Replacing residues in a nanobody against quinol monooxygenase YgiN

The target is YgiN from Alphaproteobacteria: MYAVCVKFEIAAGQMAAFLPLVRTNAAASVRDEVGCHRFDVLTDATKPGQVFLYELYDDCAAFDVHLTTPHFHVFDDATNAMIVGKHLDLWDTVTP

The starting binder is a nanobody (VHH): EVQLVESGGGLVQAGGSLRLSCVASGITNMDLGMAWYRQPPGNERDWVATIAGEATNYADSVKGRFTVSRDNAKNTLYLQMNSLEPEDTATYYCWDHYSRIWGQGTLVTVSS

The predicted pose of the binder on its target:
């Protein structure tokens, strides 16, 4: 399996708008993408303005398909102005 | 620093074709998703097409008429637009998902 870890820093006052959008994208990814097995949205009260995504795909090609989906583009377009930092960390091997 | 420069826009008659180019500088990994968007006059920006790795996808309104491609050796994203319609009139922007950078846009006008 292929793991994608994303850390977002969200602009002040934008968390309430951001979270429904990322949760909608997460649900659509697991529902509609045969190659997406998991899409967790993580928050922590001691880390205000931070959102962490843990995503599992069949392989790198399945993640490429995710990046082409309509639900991803709706999310990406709606949230671009809310994001002040983004870090992407990719892992090609997952041992359960 | 990432910069994206679009070109290839212009005036074309309905049924015609254009090829747009987007030259990226400062980015060395175009595989992590690049897209074309368009903003029709007086309207919201709409997604058009995306390429990531070998995967491509298109908005329903352009499927079968537009083709997105890239040349990694030239750091260039392309949009081949065929069978153009007046509704395709817009400023076309390229977008790099990884760096979250927009280009300046290139205007396409399709006359009837």
């Amino acid at each position: 399996m292929y793991a994608v870890c994303v850390k977002f820093e969200i602009a002040a006052g934008q968390m309430a708008a951001f979270l429904p959008l990322v949760r909608t994208n997460a649900a659509a990814s697991v529902r509609d993408e045969v190659g997406c097995h998991r899409f967790d949205v993580l928050t922590d009260a001691t880390k205000p303005g931070q959102v962490f995504l843990y995503e599992l795909y069949d392989d790198c090609a399945a993640f490429d398909v995710h990046l082409t989906t309509p639900h991803f583009h709706v999310f990406d377009d709606a949230t671009n102005a809310m994001i002040v930092g983004k870090h992407l960390d990719l892992w090609d091997t997952v041992t359960p | 620093e990432v910069q994206l420069v679009e070109s290839g826009g212009g005036l074309v008659q309905a049924g015609g074709s254009l090829r747009l180019s987007c030259v990226a500088s400062g980015i060395t990994n175009m595989d992590l998703g690049m897209a074309w968007y368009r903003q029709p006059p007086g309207n919201e920006r709409d997604w058009v097409a995306t390429i990531a790795g070998e995967a491509t996808n298109y908005a329903d309104s352009v499927k079968g008429r537009f083709t997105v491609s890239r040349d990694n050796a030239k750091n260039t994203l392309y949009l081949q637009m065929n069978s153009l319609e007046p509704e395709d009139t817009a400023t076309y922007y390229c977008w790099d998902h990884y760096s979250r950078i927009w280009g300046q846009g290139t205007l396409v006008t399709v006359s009837s």

The site combines a helical stretch of the target, from A61 to N80, with strand residues I83, K86, L88 and L90. At the start, the binder's CDR2 loop lies against target D64, V65, L67, T68 and H73, and its framework residue W47 also meets that histidine. CDR3 reaches target F72, D76, N80 and the strand, while L32 in CDR1 rests on target L88.

Numbering runs sequentially along each chain, with no antibody scheme, and residues belong to the binder unless marked as the target's. All structures and outcomes here are computed predictions, and none has been measured. Each variant is compared with the parent sequence, the best design up to that point, and only a variant that improves on it is carried forward.

What does H97K+Y98N, a pair of replacements in CDR3, do to the starting design?

Result: Predicted affinity falls sharply, and the variant has no reliable pose. In the parent sequence, H97 lies against target F72 and hydrogen-bonds to target K86, while Y98 covers target L88. Lysine may be unwelcome so near another lysine, and asparagine may suit the leucine poorly, though the two effects cannot be separated.

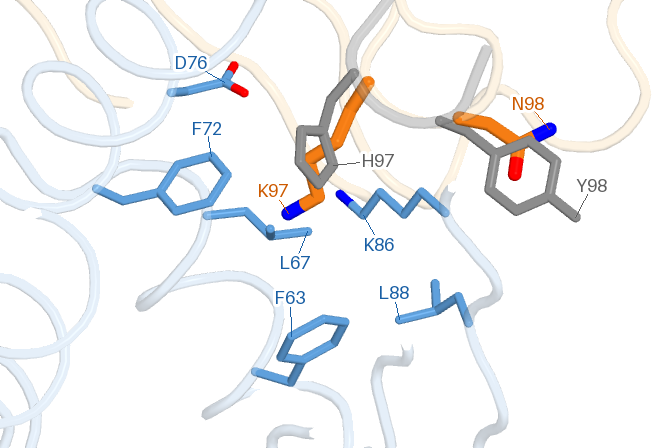
H97K+Y98N is laid onto the parent's pose near target F72, K86 and L88, with old side chains in gray, new ones in orange and target residues in blue. Throughout, dashed lines are the polar contacts of just the one model drawn; only those that persist from model to model count as bonds in the text.

How does the binder respond to G53Q in CDR2?

Result: This replacement alone brings a large fall in predicted affinity. G53 only grazes target D64, yet with glutamine the binder cannot be placed with confidence. The loop may favor glycine's small size or its unusual backbone freedom.

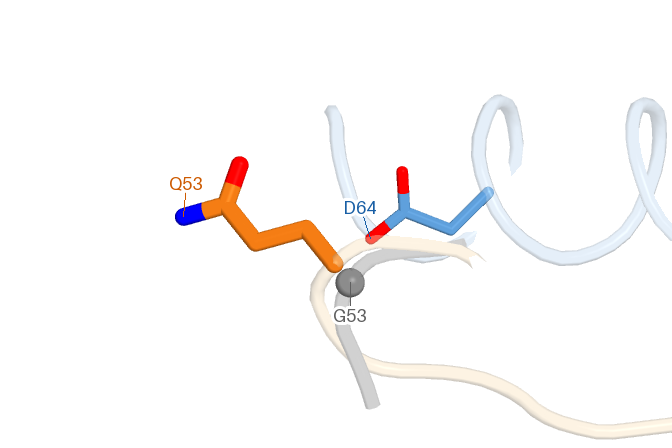
G53Q is shown beside target D64.

What follows from W95R, which exchanges an aromatic ring in CDR3 for a positive charge?

Result: Predicted affinity rises, and W95R enters the parent sequence. Tryptophan hydrogen-bonds to target D76 and rests against target D76 and N80. Arginine forms a salt bridge with the aspartate and a hydrogen bond to the asparagine, which suggests that this polar patch prefers a complementary charge to a broad ring.

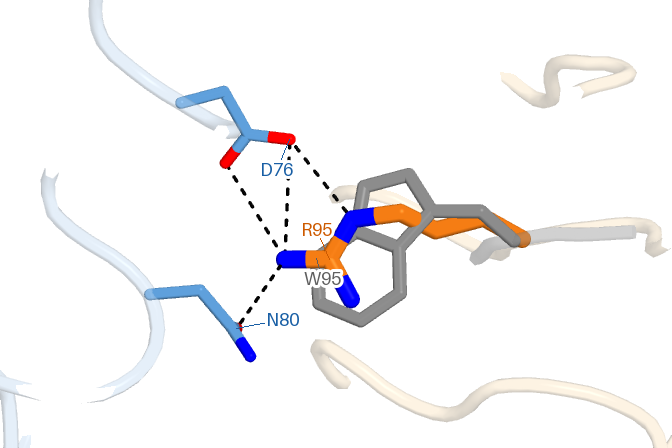
W95R is shown with target D76 and N80.

How does G53R+Y98F, spanning CDR2 and CDR3, compare with this parent?

Result: Predicted affinity falls. R53 gains a salt bridge with target D64 and packing against target C60 and D64, while F98 keeps the contact with target L88. These contacts do not explain the loss, which could come from giving up either the glycine or the tyrosine hydroxyl.

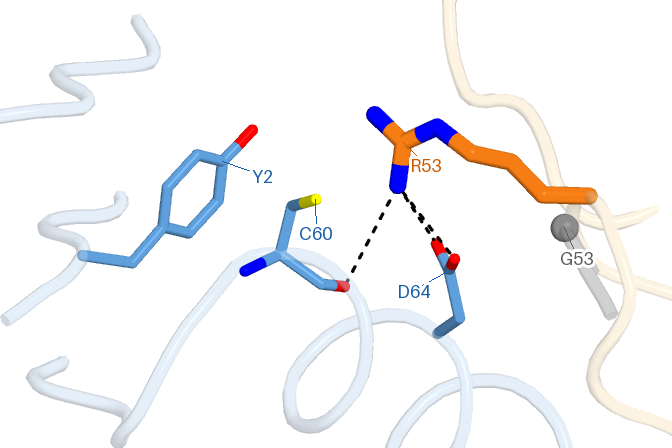
G53R is shown near target Y2, C60 and D64.

What happens with D31Y+N57E+H97Q, a replacement in each CDR?

Result: There is a steep fall in predicted affinity, and no dependable complex emerges. In the parent, D31 brushes target D64, N57 hydrogen-bonds to the backbone of target T68, and H97 leans on target F72. Glutamate lacks asparagine's side-chain hydrogen-bond donor and adds negative charge near an acidic helix, but any of the replacements could be responsible.

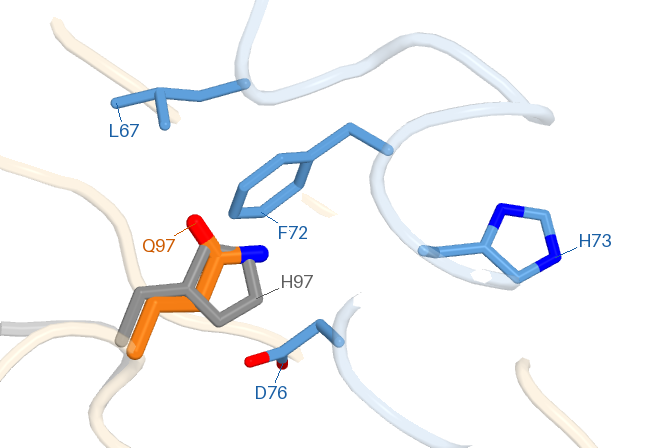
H97Q is shown among target L67, F72, H73 and D76.

Within CDR1, what is the effect of D31N+G33K?

Result: Predicted affinity falls far below the parent's, with the binding position left uncertain. D31 and G33 make only glancing contact with target D64 and L67, respectively. A long, charged lysine may fit poorly beside that leucine, although it is not tested alone.

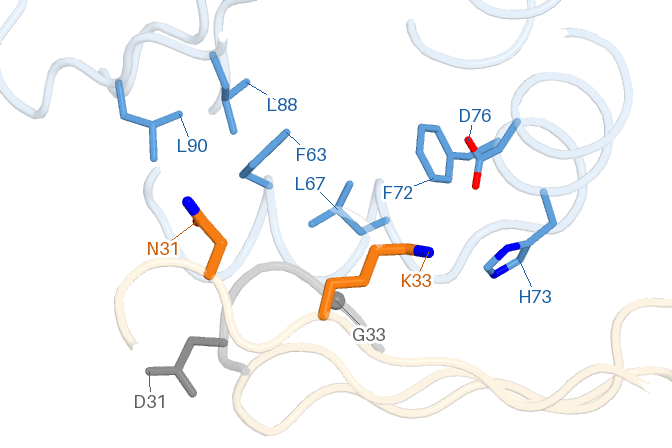
D31N+G33K is shown with target residues including F63, L67, F72 and L88.

What does M30R, also in CDR1, change?

Result: Predicted affinity holds about level, and the parent sequence is retained. M30 has no consistent target contact, and R30 just reaches target L90. Nearby, L32 settles against target L67, with no evident net benefit.

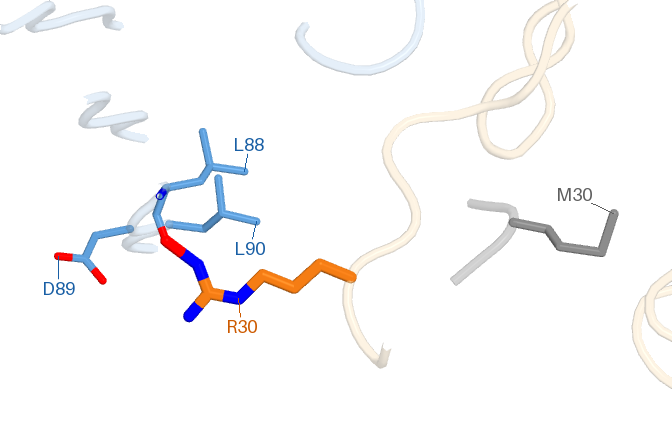
M30R is shown near target L88, D89 and L90, with the old binder laid onto the new pose.

What comes of G53Y+Y98V+R100I, which alters CDR2 and CDR3 together?

Result: Predicted affinity falls heavily, and no trustworthy pose is found. In the parent, G53 skims target D64, Y98 covers target L88, and R100 hydrogen-bonds to target N80 and the backbone of target I83. An isoleucine side chain cannot make those bonds. However, replacing G53 alone has already proved costly, so the loss need not arise in CDR3.

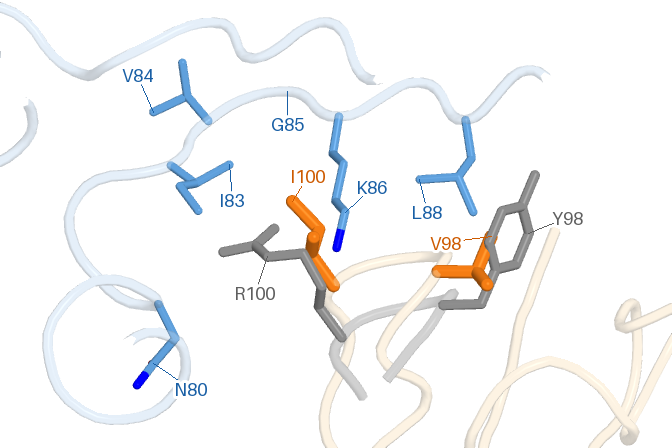
Y98V+R100I is shown with target residues including N80, I83, K86 and L88.

How does N29H+A55V+H97T fare, with changes in all three CDRs?

Result: Predicted affinity rises, and all three replacements are carried forward. V55 keeps alanine's contacts with target D64 and V65 and extends to target T68, so its branched side chain plausibly fills the helix surface better. T97 preserves the packing against target F72, while position 29 has no lasting contact before or after. Elsewhere, framework R45 gains a salt bridge with target D77, and R100 loses a hydrogen bond to the backbone of target N80. The gain belongs to the combination.

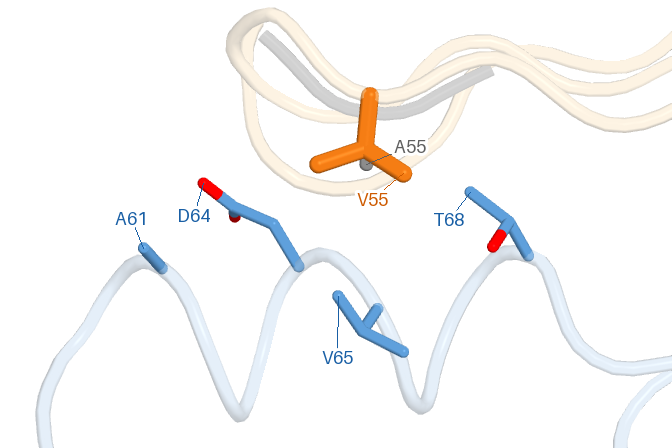
A55V is shown against target A61, D64, V65 and T68.

Where does L32M+V55A+R100S leave the binder?

Result: Predicted affinity falls. M32 turns leucine's light contacts with target F63 and L90 into packing, and framework Y37 gains a hydrogen bond to target H73. Against that, A55 no longer reaches target T68, and S100 gives up arginine's packing on target I83. The two shortened side chains probably cost more than the new contacts return.

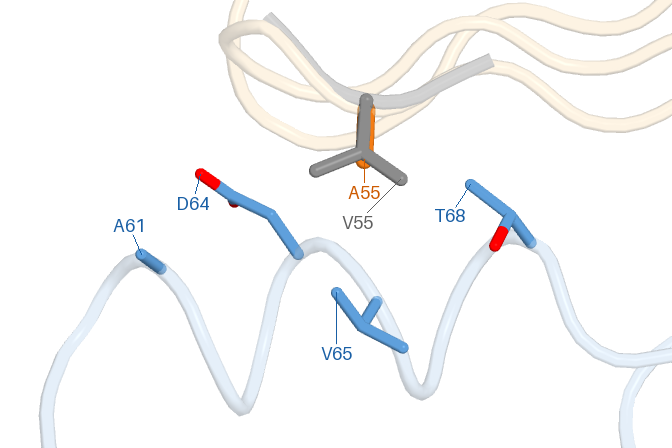
V55A is shown with target A61, D64, V65 and T68.

What is the outcome of M30L+G53R+R95W?

Result: The variant falls below the parent in predicted affinity. Position 30 stays out of steady contact, R53 forms a salt bridge with target D64, and W95 trades the salt bridge with target D76 for a hydrogen bond and packing. Y37 and R100 add hydrogen bonds to target H73 and N80, respectively. The loss fits the earlier preferences for G53 and R95, without showing which matters more.

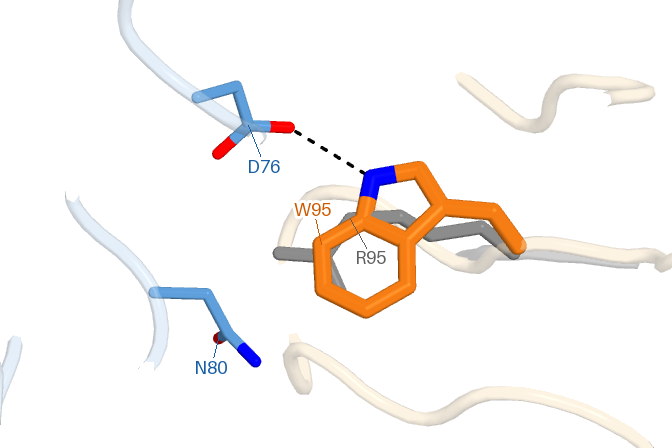
R95W is shown beside target D76 and N80.

How does G53R+E54T+R95W, the same pair with a different partner, behave?

Result: Again, predicted affinity falls. R53 and W95 make the same contacts as in the previous variant, and neither glutamate nor threonine at 54 holds a target contact. R100 gains a hydrogen bond to target N80, while R45 loses its salt bridge with target D77. A charge pair at target D64 seems a poor substitute for those farther along the site.

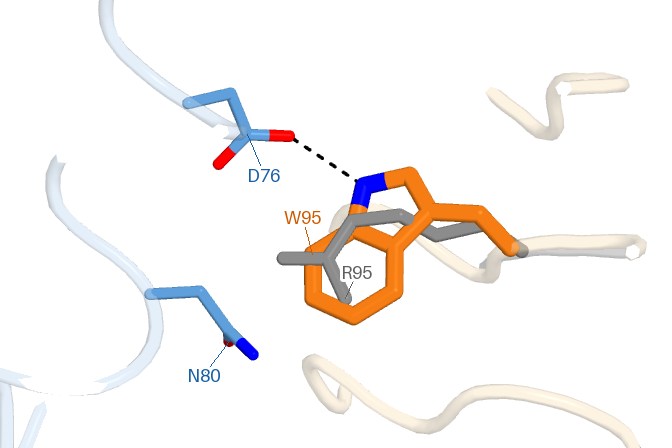
R95W is shown in this variant with target D76 and N80.

What does A52G+V55W+R100K do?

Result: A large fall in predicted affinity comes with an unresolved binding position. In the parent, A52 sits against target D64 and L67, V55 against target D64, V65 and T68, and R100 against target I83. Glycine removes a packing methyl group and tryptophan may be too bulky for the helix surface, though lysine could also contribute.

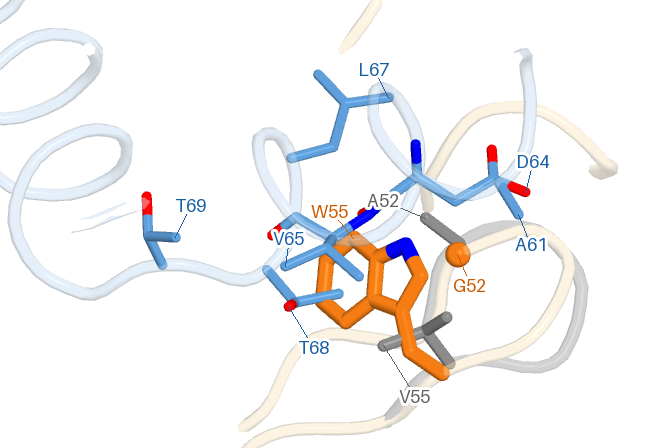
A52G+V55W is laid onto the parent's pose near target D64, V65, L67 and T68.

How does the interface respond to A35P+Y98T, in CDR1 and CDR3?

Result: Predicted affinity rises, and this variant becomes the parent sequence. P35 presses against target H73, which alanine only grazes. T98 gives up tyrosine's packing on target L88, keeping faint contact with it and target K86. Meanwhile, Y37 gains hydrogen bonds to target D76 and the backbone of target H73, and R95 adds packing against that aspartate. The pair may let the binder sit closer to the helix, but neither replacement is tested alone.

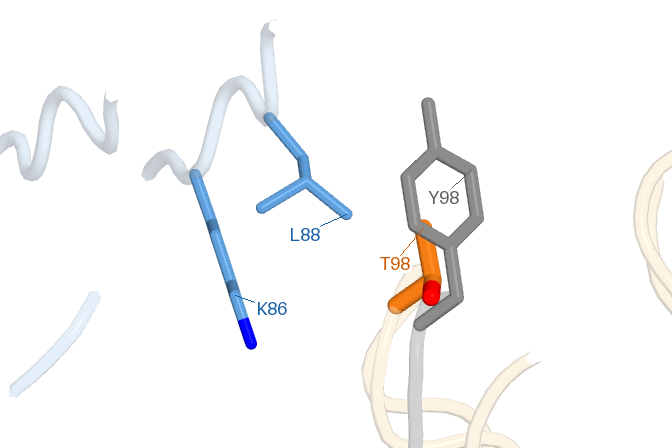
Y98T is shown near target K86 and L88.

What does M30R do in this new setting?

Result: This time predicted affinity falls. M30 has no regular contact, and R30 merely brushes target Y2, C60 and D64. Two hydrogen bonds disappear, from Y37 to target D76 and from the backbone of T97 to target K86. A previously neutral replacement can apparently become costly by disturbing contacts elsewhere.

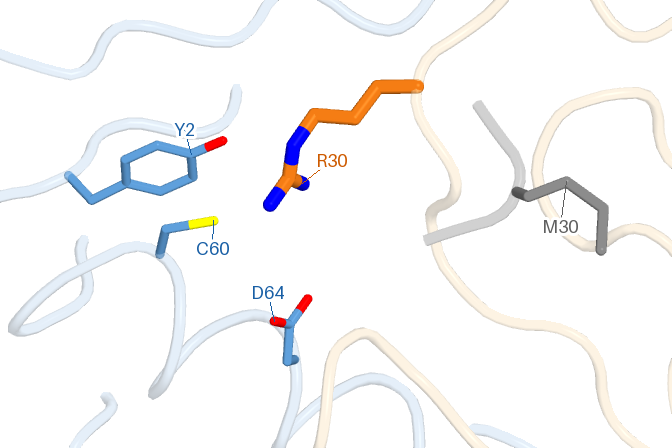
M30R is shown near target Y2, C60 and D64, with the old binder laid onto the new pose.

What happens when G33I+G53K gives side chains to two glycines?

Result: Predicted affinity falls steeply. Locally, both light contacts grow, as I33 rests on target L67 and K53 forms a salt bridge with target D64. Yet Y37 loses its hydrogen bonds to target H73 and D76, and R45 loses its salt bridge with target D77. Added bulk at one end of the site may lever the framework away from the other.

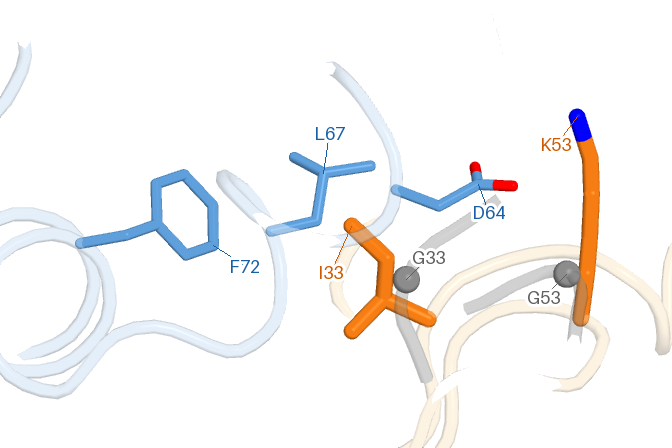
G33I+G53K is shown with target D64, L67 and F72.

How does E54D+R95Q compare with the parent?

Result: The fall in predicted affinity is large. Position 54 skims target D64 with either acid, whereas neutral Q95 loses the salt bridge with target D76 and the hydrogen bond to target N80. Hydrogen bonds from Y37 and framework W102 to those same residues also vanish, as does R100's packing on target K86. The contacts point to R95Q as the likelier cause.

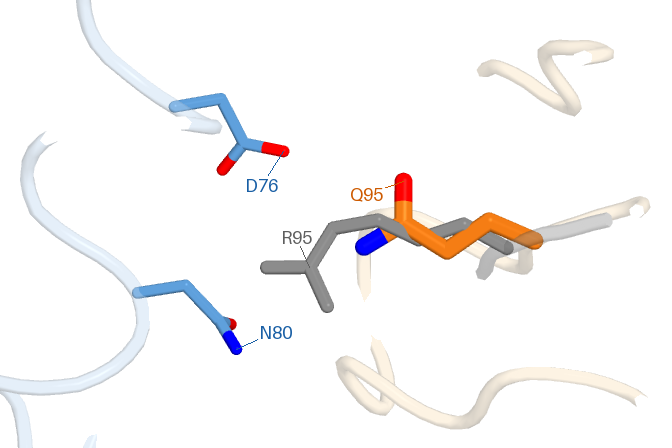
R95Q is shown with target D76 and N80.

Within CDR3, what follows from R95Y+T98V?

Result: Predicted affinity falls. Y95 lies against target N80 and hydrogen-bonds to it, but does not replace arginine's hold on target D76. V98, like threonine, only grazes target K86 and L88. Y37 loses its bond to target D76, and W102 its contacts with target N80. The positive charge at 95 again appears to support the surrounding network.

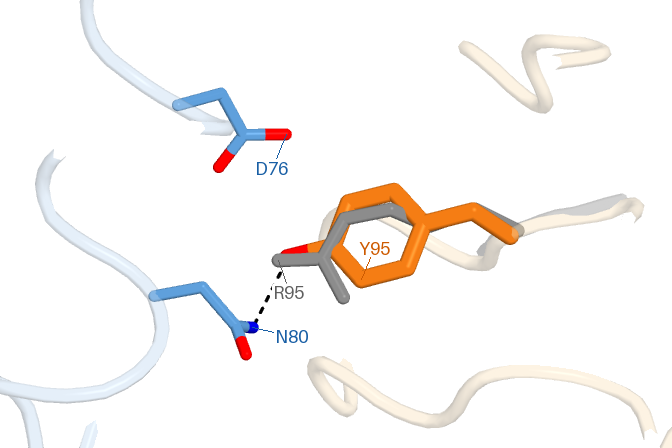
R95Y is shown beside target D76 and N80.

What is the effect of R100M, which puts an uncharged, flexible side chain in CDR3?

Result: Predicted affinity rises, and R100M is kept. Arginine hydrogen-bonds to the backbone of target I83 and lies against target I83 and K86. Methionine gives up that bond but keeps the packing and extends it to target N80, while R95 loses its hydrogen bond to that asparagine. A long nonpolar chain probably suits this surface and avoids placing a positive charge beside target K86.

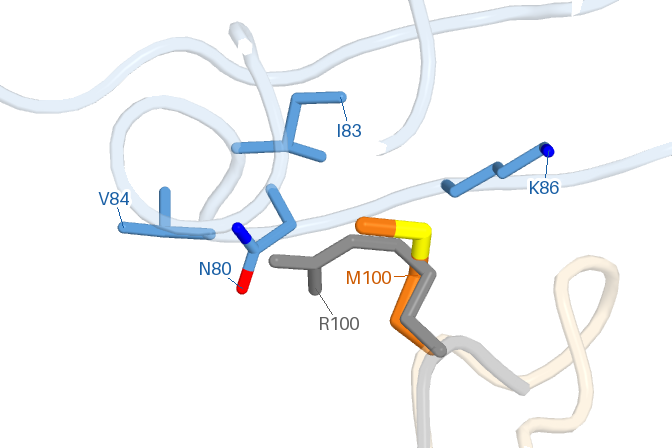
R100M is shown among target N80, I83, V84 and K86.

The best design overall carries N29H+A35P+A55V+W95R+H97T+Y98T+R100M. Its predicted affinity is far above that of the start, and its interface is modelled with confidence.

Its sequence is: EVQLVESGGGLVQAGGSLRLSCVASGITHMDLGMPWYRQPPGNERDWVATIAGEVTNYADSVKGRFTVSRDNAKNTLYLQMNSLEPEDTATYYCRDTTSMIWGQGTLVTVSS

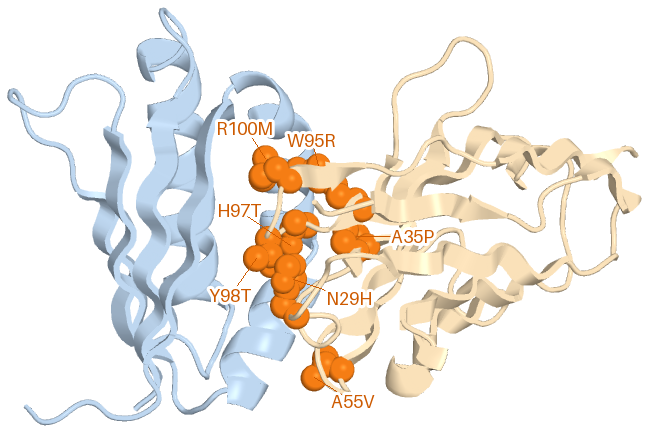
The final complex is shown with the target in pale blue, the binder in pale orange and the side chains that differ from the start as orange spheres.

Against this target, the predictions favor positive charges facing target D76 and D77, supplied by R95 and R45. Arginine at 95 is the best-supported choice, since variants with tryptophan, tyrosine or glutamine there all fare worse. At 100, they favor a long, uncharged methionine across target N80, I83 and K86. Around target H73, the interface rests on P35, Y37, W47 and T50, with Y37 also bonding to target D76 and W102 to target N80.

Along target D64 to T68, the favored side chains are compact, with A52 and V55 for packing and N57 for a hydrogen bond to the backbone. Threonine suffices at 97, against target F72, and at 98, although these choices, like P35 and V55, are supported only in combinations. The predictions argue against replacing G33 or G53, even to gain a salt bridge with target D64, and against any local gain that comes at the expense of the contacts with target H73, D76 and D77.